# Side-chain substitutions in a minibinder against MatE

The target was the multidrug transporter MatE from Neisseriaceae.

Target sequence: MFEAFILGFWIIWSSGRNVRAVSEGLGFTIIAILVRQLSAFDMPMIDTYWMVFNGALWAFASTVFYIVGRFSGSFMTSCVFAAIAGVGYFQLLQHLPKWVHNWLA

Starting binder sequence: PSLEELFDLEEVIREIRVGIRLLRLYQRVYRRIKEILKKYGGKDPEAAAREIIEEVREGIEEFAEILAAA

In silico complex, binder last:
Amino acid sequence: MFEAFILGFWIIWSSGRNVRAVSEGLGFTIIAILVRQLSAFDMPMIDTYWMVFNGALWAFASTVFYIVGRFSGSFMTSCVFAAIAGVGYFQLLQHLPKWVHNWLA
Amino acid sequence: PSLEELFDLEEVIREIRVGIRLLRLYQRVYRRIKEILKKYGGKDPEAAAREIIEEVREGIEEFAEILAAA
């Protein structure tokens, strides 16, 4: 949940900057991993599932940063993209565990 | 889009190194907190809380140092 809000703010902050999408997505994903671990206060095993799960989230975040960088022309459009991206990221968090388990089964 | 538009290899490597440092920091603090909880076994919660707060404070300081160096 908190990760989706952080993504929204990160999109708005980055929209005034000339950024590389994959690097920006990576920076966000590292923060999101830490936020998720802190919220649950656990130490997940770093295995194939963990790598695929977080890799998919990284790919999503990178795509979002690329689209925003390419198509956003104002603060208002950045806010719209941030809202859509936040909702999309939250939905992805809800469904991705099932999808990754199916992929690795 | 070209690969150079999407990422810079030196930047990605640096971000990964920072990420690994932060994950190692989290793991260290997590283990220390678990050790503190085991050390007291629920018998002296005030002393356990004080040690946990100190570990968290030290962890926050190191977290900030890692980010500042990046």

All structures and binding effects here are model predictions, and experiments might show otherwise.

## 1. Q27M/E35A

In the binder's first helix, Q27 packed against target M43, while E35 had no steady target contact. The mutant was predicted to bind much less strongly than the starting design, which remained the reference. It had no reliable pose, so neither substitution could be singled out.

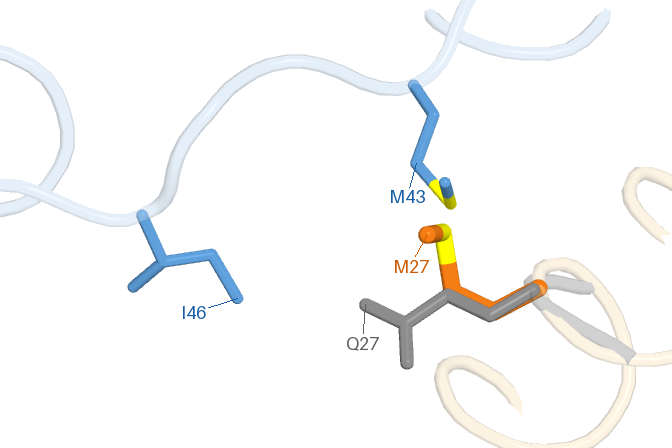
Q27M overlaid on the reference pose near target M43 and I46, with the old side chain gray, the new one orange and target residues blue. These views use one predicted model apiece and draw its polar contacts as dashes; only those that persist from model to model count as bonds in the text.

## 2. Y30H/K34M

Binder Y30, in the first helix, lay against target loop residues F41, D42 and M43; K34 made no lasting contact. Predicted affinity was lower than that of the reference. The model could not place the mutant confidently. Histidine, smaller and more polar than tyrosine, may have covered this largely hydrophobic patch poorly.

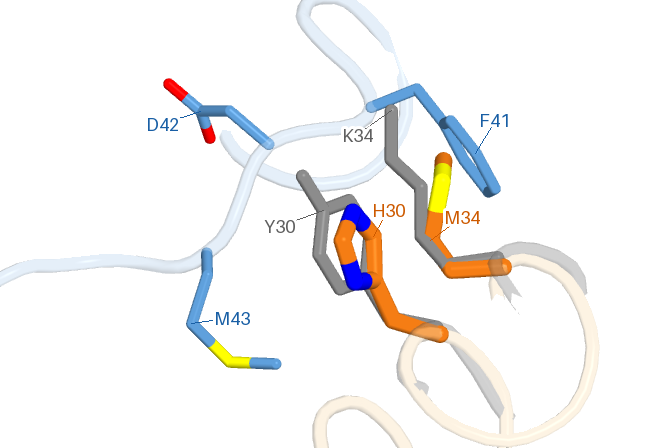
Y30H/K34M with target F41, D42 and M43.

## 3. F7H/E15K

F7, in the binder's N-terminal loop, touched target V22. Helical E15 packed on target S23 and L26 and hydrogen-bonded to the G27 backbone. According to the model, the substitutions likely diminished binding greatly. No dependable pose emerged. Histidine put polarity beside a valine and lysine reversed a charge; either could have been costly.

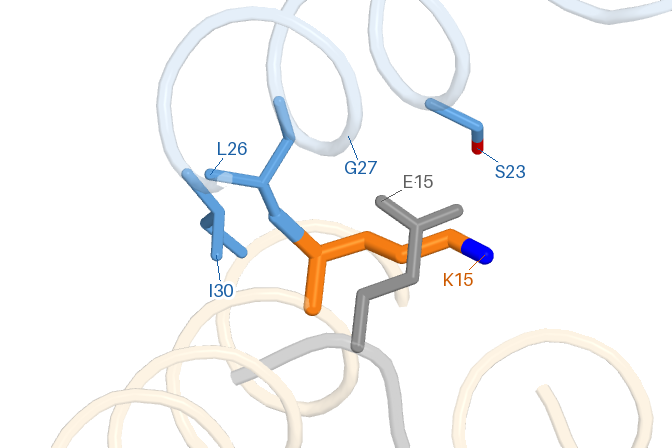
E15K near target S23, L26, G27 and I30.

## 4. E5G/I16L

Binder loop residue E5 grazed target R20 and A21, and helical I16 grazed target L26. The mutant was expected to bind far less strongly. Its placement was uncertain, and such faint original contacts did not explain the loss, although glycine may have loosened the loop.

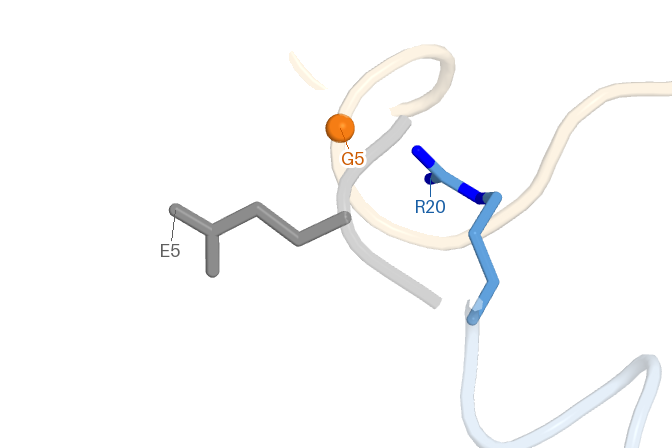
E5G beside target R20.

## 5. D8F/Y30M

Binder D8 rested against target R20, and Y30 against the target's F41–M43 loop. Computed affinity fell far below that of the reference. The complex was poorly defined. Losing an acid beside arginine, or a broad ring against the loop, could have been responsible.

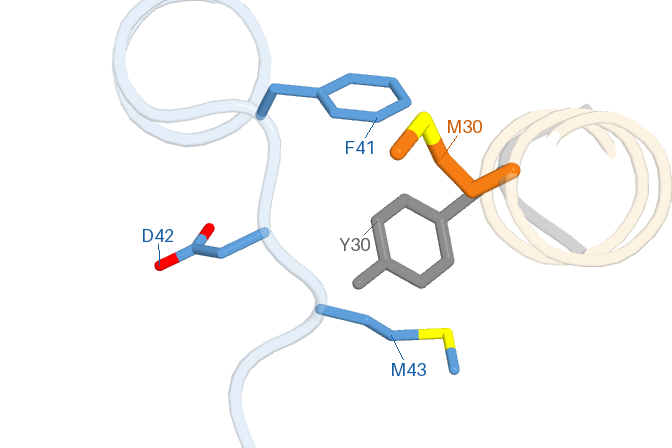
Y30M overlaid on the reference pose at target F41, D42 and M43.

## 6. F7Y/R57E

Binder F7 packed on target V22, whereas R57, in the second helix, had no stable target contact. The model suggested that the pair diminished binding. No pose was convincing. The added hydroxyl may have suited the valine poorly, but an indirect effect of the charge reversal was also possible.

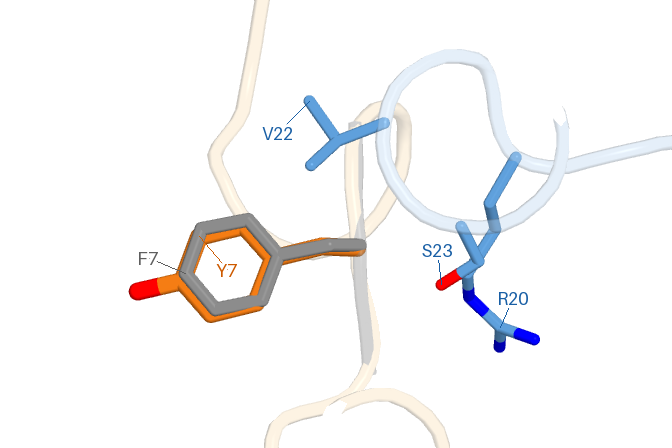
F7Y near target R20, V22 and S23.

## 7. E5I/Y26F

Binder E5 only brushed the target. Y26, in the first helix, packed on target Q37, L38 and D42 and hydrogen-bonded to the backbones of Q37 and D42. The mutant was predicted to bind much more weakly. It lacked a trustworthy pose. Phenylalanine has no hydroxyl for those bonds, a plausible cause, though E5I could have contributed.

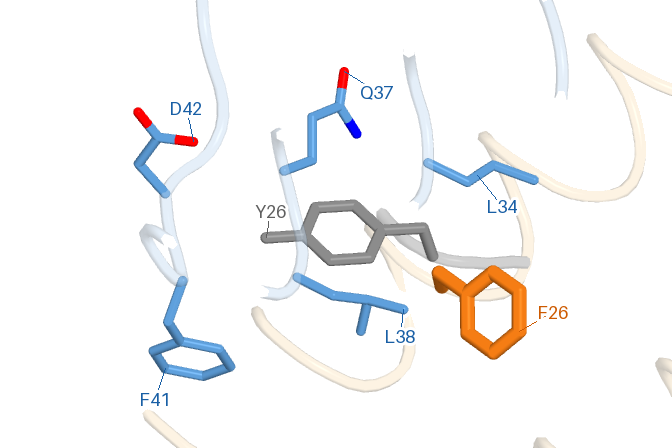
Y26F overlaid on the reference pose among target L34, Q37, L38, F41 and D42.

## 8. L6M/E15D

Binder L6 made backbone-to-backbone hydrogen bonds with target A21 and V22 and touched Y66; E15 reached target S23, L26 and G27. Modelled affinity was far lower than the reference's. The binding mode was unresolved. Methionine could in principle keep the backbone bonds, but the shorter aspartate perhaps offered too little nonpolar surface beside target L26.

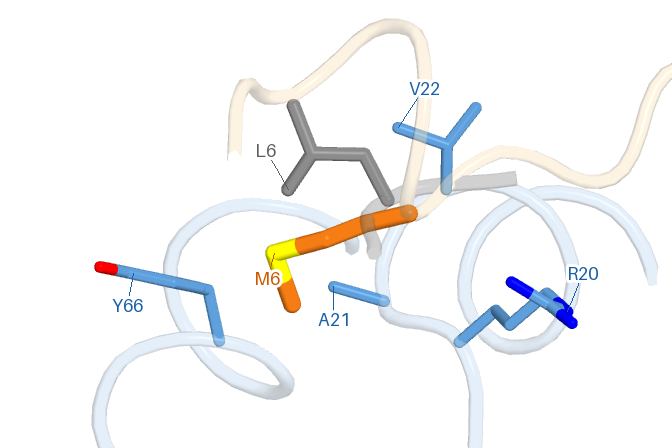
L6M overlaid on the reference pose near target R20, A21, V22 and Y66.

## 9. E4K/F7Y

In the binder's loop, E4 formed a backbone hydrogen bond to target R20, and F7 contacted target V22. By the model's account, the substitutions likely weakened binding severely. The mutant could not be positioned reliably. Lysine near arginine may have been repulsive, and F7Y had already appeared in a weaker predicted binder.

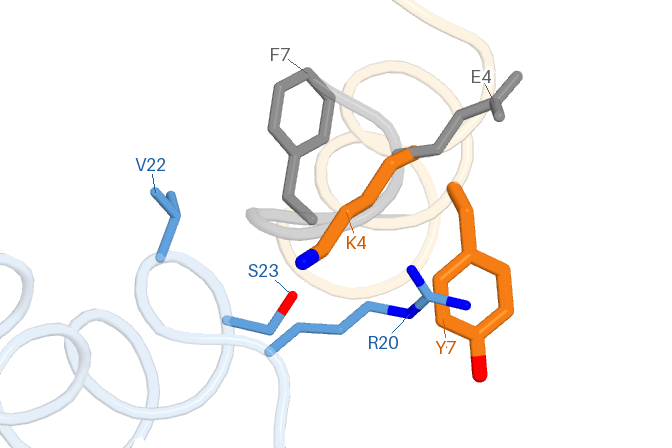
E4K/F7Y overlaid on the reference pose at target R20, V22 and S23.

## 10. E15L/I16F

Binder E15 lay on target S23 and L26, bonded to the G27 backbone, while neighboring I16 scarcely reached L26. The mutant was predicted to bind more strongly and became the reference.

L15 kept the packing on target S23 and L26 without the hydrogen bond, and F16 engaged target L26 and W58. Farther along the helix, binder Y26 gained contact with target P44, and binder R31 with target M43. Better burial of hydrophobic surface probably outweighed the lost bond, although the substitutions were not tested separately.

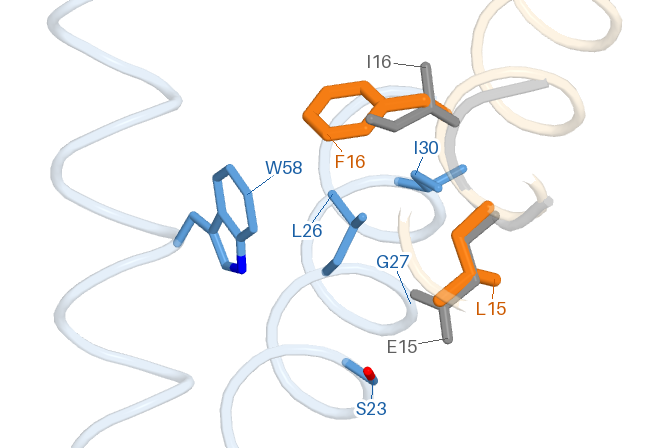
E15L/I16F with target S23, L26, G27, I30 and W58.

## 11. V18A/Q27M

In the binder's first helix, V18 had no steady target contact, and Q27 touched target M43. Predicted affinity was higher than that of the reference, and both substitutions were carried forward.

A18 likewise made no lasting contact, while M27 packed on both target M43 and P44. A flexible, nonpolar side chain plausibly suited that pair, and alanine may have favored the helix. Q27M had fared badly in the first mutant, so its companion substitution or the surrounding sequence apparently mattered.

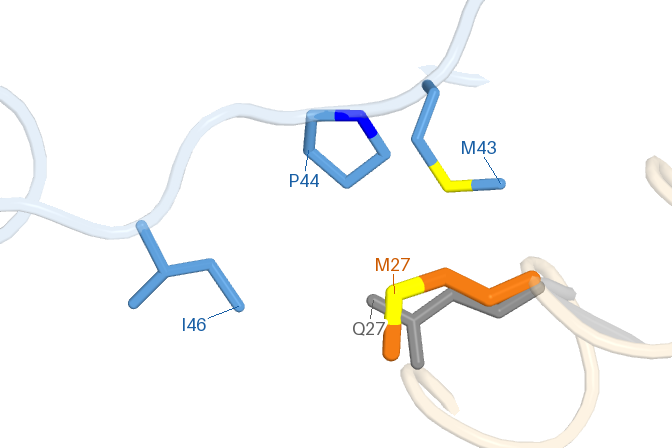
Q27M near target M43, P44 and I46.

## 12. E5S/V12F

Binder E5 skimmed target R20 and A21, and helical V12 skimmed target S23 and L26. The model indicated that the changes greatly diminished binding.

S5 remained peripheral, while F12 packed on target V22, L26 and W58. However, binder F16 lost its contacts with L26 and W58, and binder L6 lost its backbone bond to target A21. The new ring seemingly competed with F16 for the same surface and disturbed the loop.

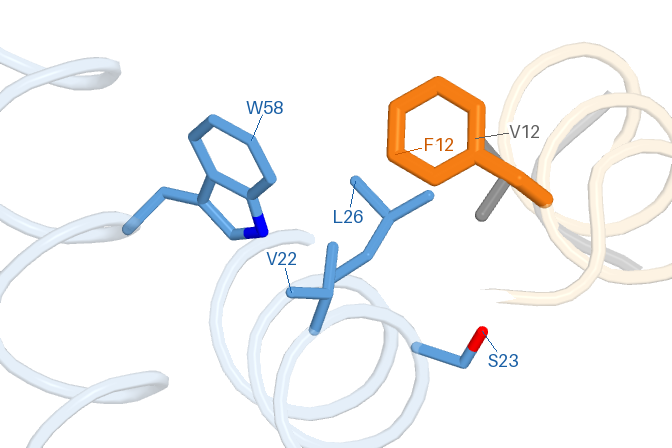
V12F among target V22, S23, L26 and W58.

## 13. Y30H/R57E

Binder Y30 covered target F41, D42 and M43, and R57 had no persistent target partner. The mutant was expected to bind much less strongly.

H30 kept the same partners and E57 gained none, but binder R31 lost target M43. The smaller ring may have supported this patch less well, though both substitutions had previously appeared in unfavorable mutants.

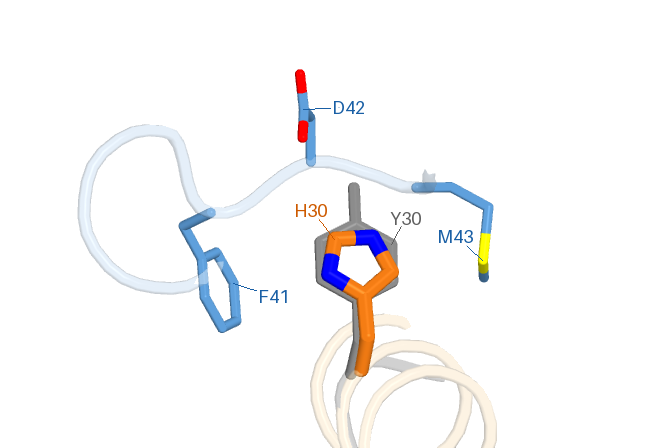
Y30H against target F41, D42 and M43.

## 14. Y30F/F63Y

Binder Y30 sat on the target's F41–M43 loop, and F63, in the second helix, lightly touched target L34. Computed affinity was far below the reference's. No credible pose was found. Position 30 may have needed tyrosine's hydroxyl as well as its ring, or a hydroxyl at position 63 may have been unwelcome beside leucine.

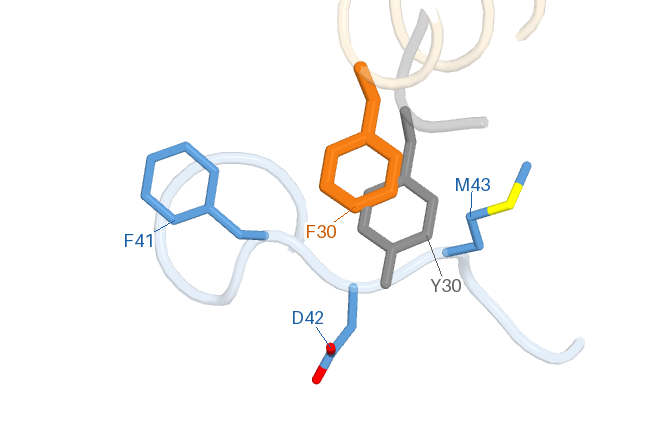
Y30F at target F41, D42 and M43.

## 15. D8N/L15A

Binder D8 contacted target R20, and L15 contacted target S23 and L26. In the model, the substitutions likely reduced binding sharply.

N8 still touched R20, but A15 retained only L26. Binder E11 formed a salt bridge with target R20 and stopped packing on S23. That bridge apparently could not offset the smaller side chain at position 15, the lost charge at position 8, or both.

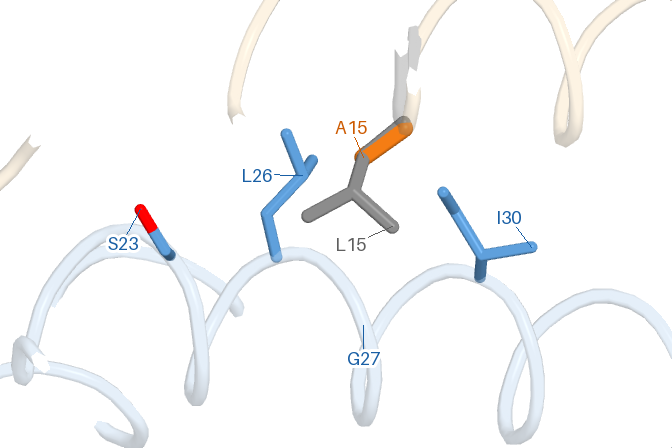
L15A near target S23, L26, G27 and I30.

## 16. E4R/M27F

Binder E4 made its backbone hydrogen bond to target R20, and M27 lay on target M43 and P44. The mutant was predicted to bind far more weakly. Its pose was indeterminate. As with E4K, a positive charge near R20 was suspect, and a rigid ring may have fitted less well than methionine.

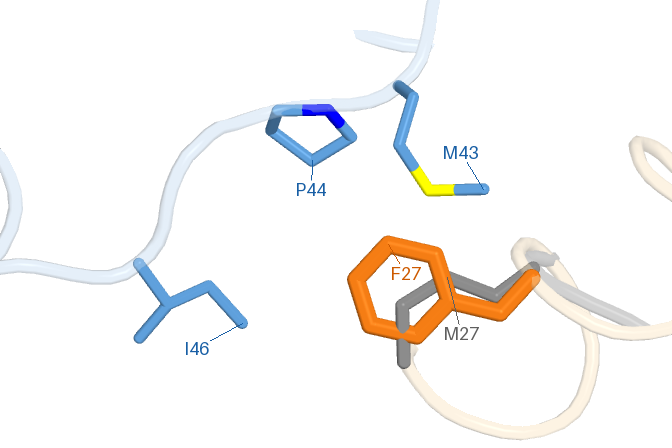
M27F beside target M43, P44 and I46.

## 17. L15E/F16I

Binder L15 packed on target S23 and L26, and F16 on target L26 and W58; the substitutions restored the starting residues. Predicted affinity was much lower than that of the reference. The model settled on no clear pose, supporting the inference that this pair's hydrophobic packing mattered.

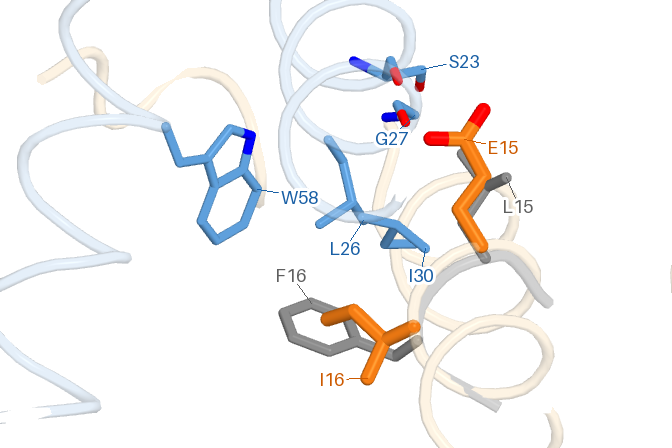
L15E/F16I overlaid on the reference pose at target S23, L26, G27, I30 and W58.

## 18. P1V/F16H

The binder's terminal P1 touched target Y66, and F16 touched target L26 and W58. The model implied that the pair greatly diminished binding.

V1 preserved the contact with Y66, whereas H16 lost W58 and only grazed L26. This pointed to histidine as the likelier cause, being too small or polar for that surface.

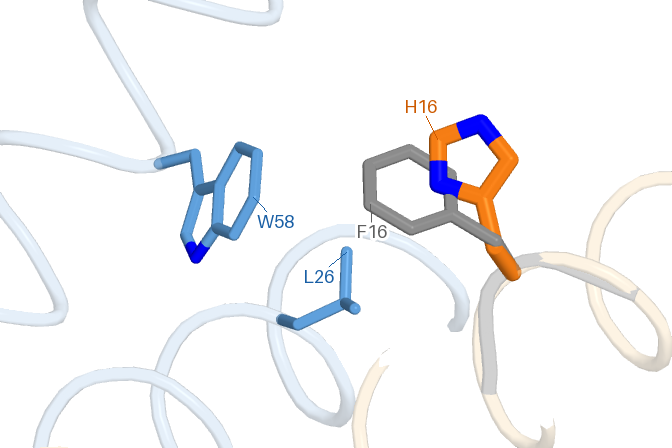
F16H near target L26 and W58.

## 19. F7M/G59A

Binder F7 rested on target V22, while G59, in the second helix, had no steady target contact. The mutant was predicted to bind more strongly and became the reference.

M7 retained V22, and A59 gained no partner. Binder D8 acquired a salt bridge with target R20 and a backbone hydrogen bond to S23, while binder F63 replaced L22 against target L34. Methionine may have let the loop settle closer, and alanine may have stiffened the helix; their contributions were not separated.

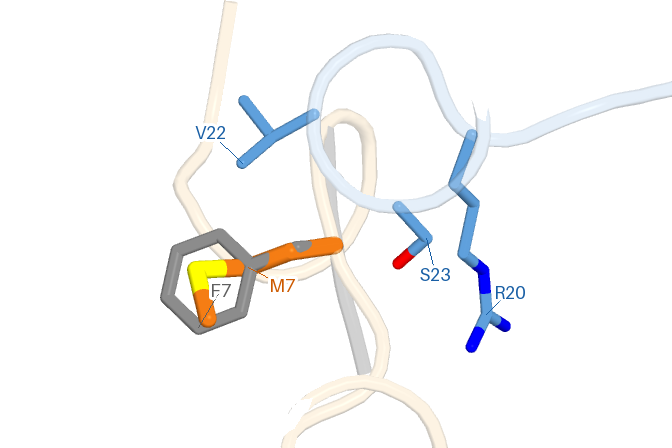
F7M with target R20, V22 and S23.

## What the predictions favor at this target

The best design carried F7M/E15L/I16F/V18A/Q27M/G59A. It had a confidently modelled interface and was predicted to bind far more strongly than the starting design.

Final binder sequence: PSLEELMDLEEVIRLFRAGIRLLRLYMRVYRRIKEILKKYGGKDPEAAAREIIEEVREAIEEFAEILAAA

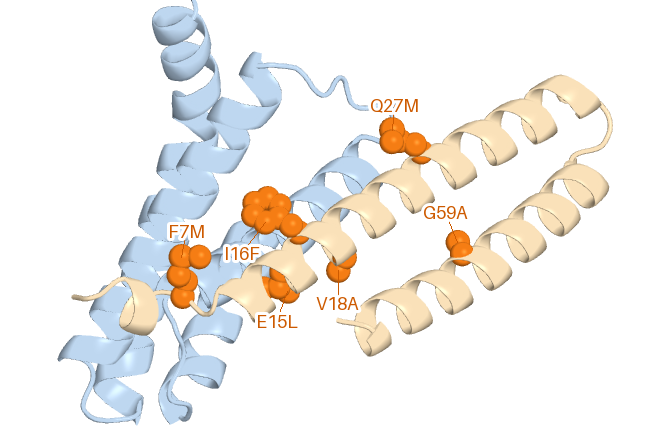
The final complex, with the target pale blue, the binder pale orange and side chains differing from the start as orange spheres.

Because substitutions came in pairs, individual preferences remain inferences. In the binder's loop, the predictions favored backbone pairing of L6 with target A21 and V22, nonpolar M7 against V22, and acidic D8 beside target R20.

Along the first helix, they favored leucine at 15 and phenylalanine at 16 over the target's L26/W58 surface, with modestly sized V12 and hydrogen-bonding E11 at target S23. Farther on, they favored Y26 bonded to the target's Q37 and D42 backbone, flexible M27 on target M43 and P44, and Y30 across target F41–M43. Binder L23 against target I46 and W50, I33 against target F41, and F63 against target L34 added nonpolar packing.

The predictions argued against positive charge at binder position 4, polar rings at 7 or 16, a bulky ring at 12 or 27, charged or very small residues at 15, and replacing either Y26 or Y30.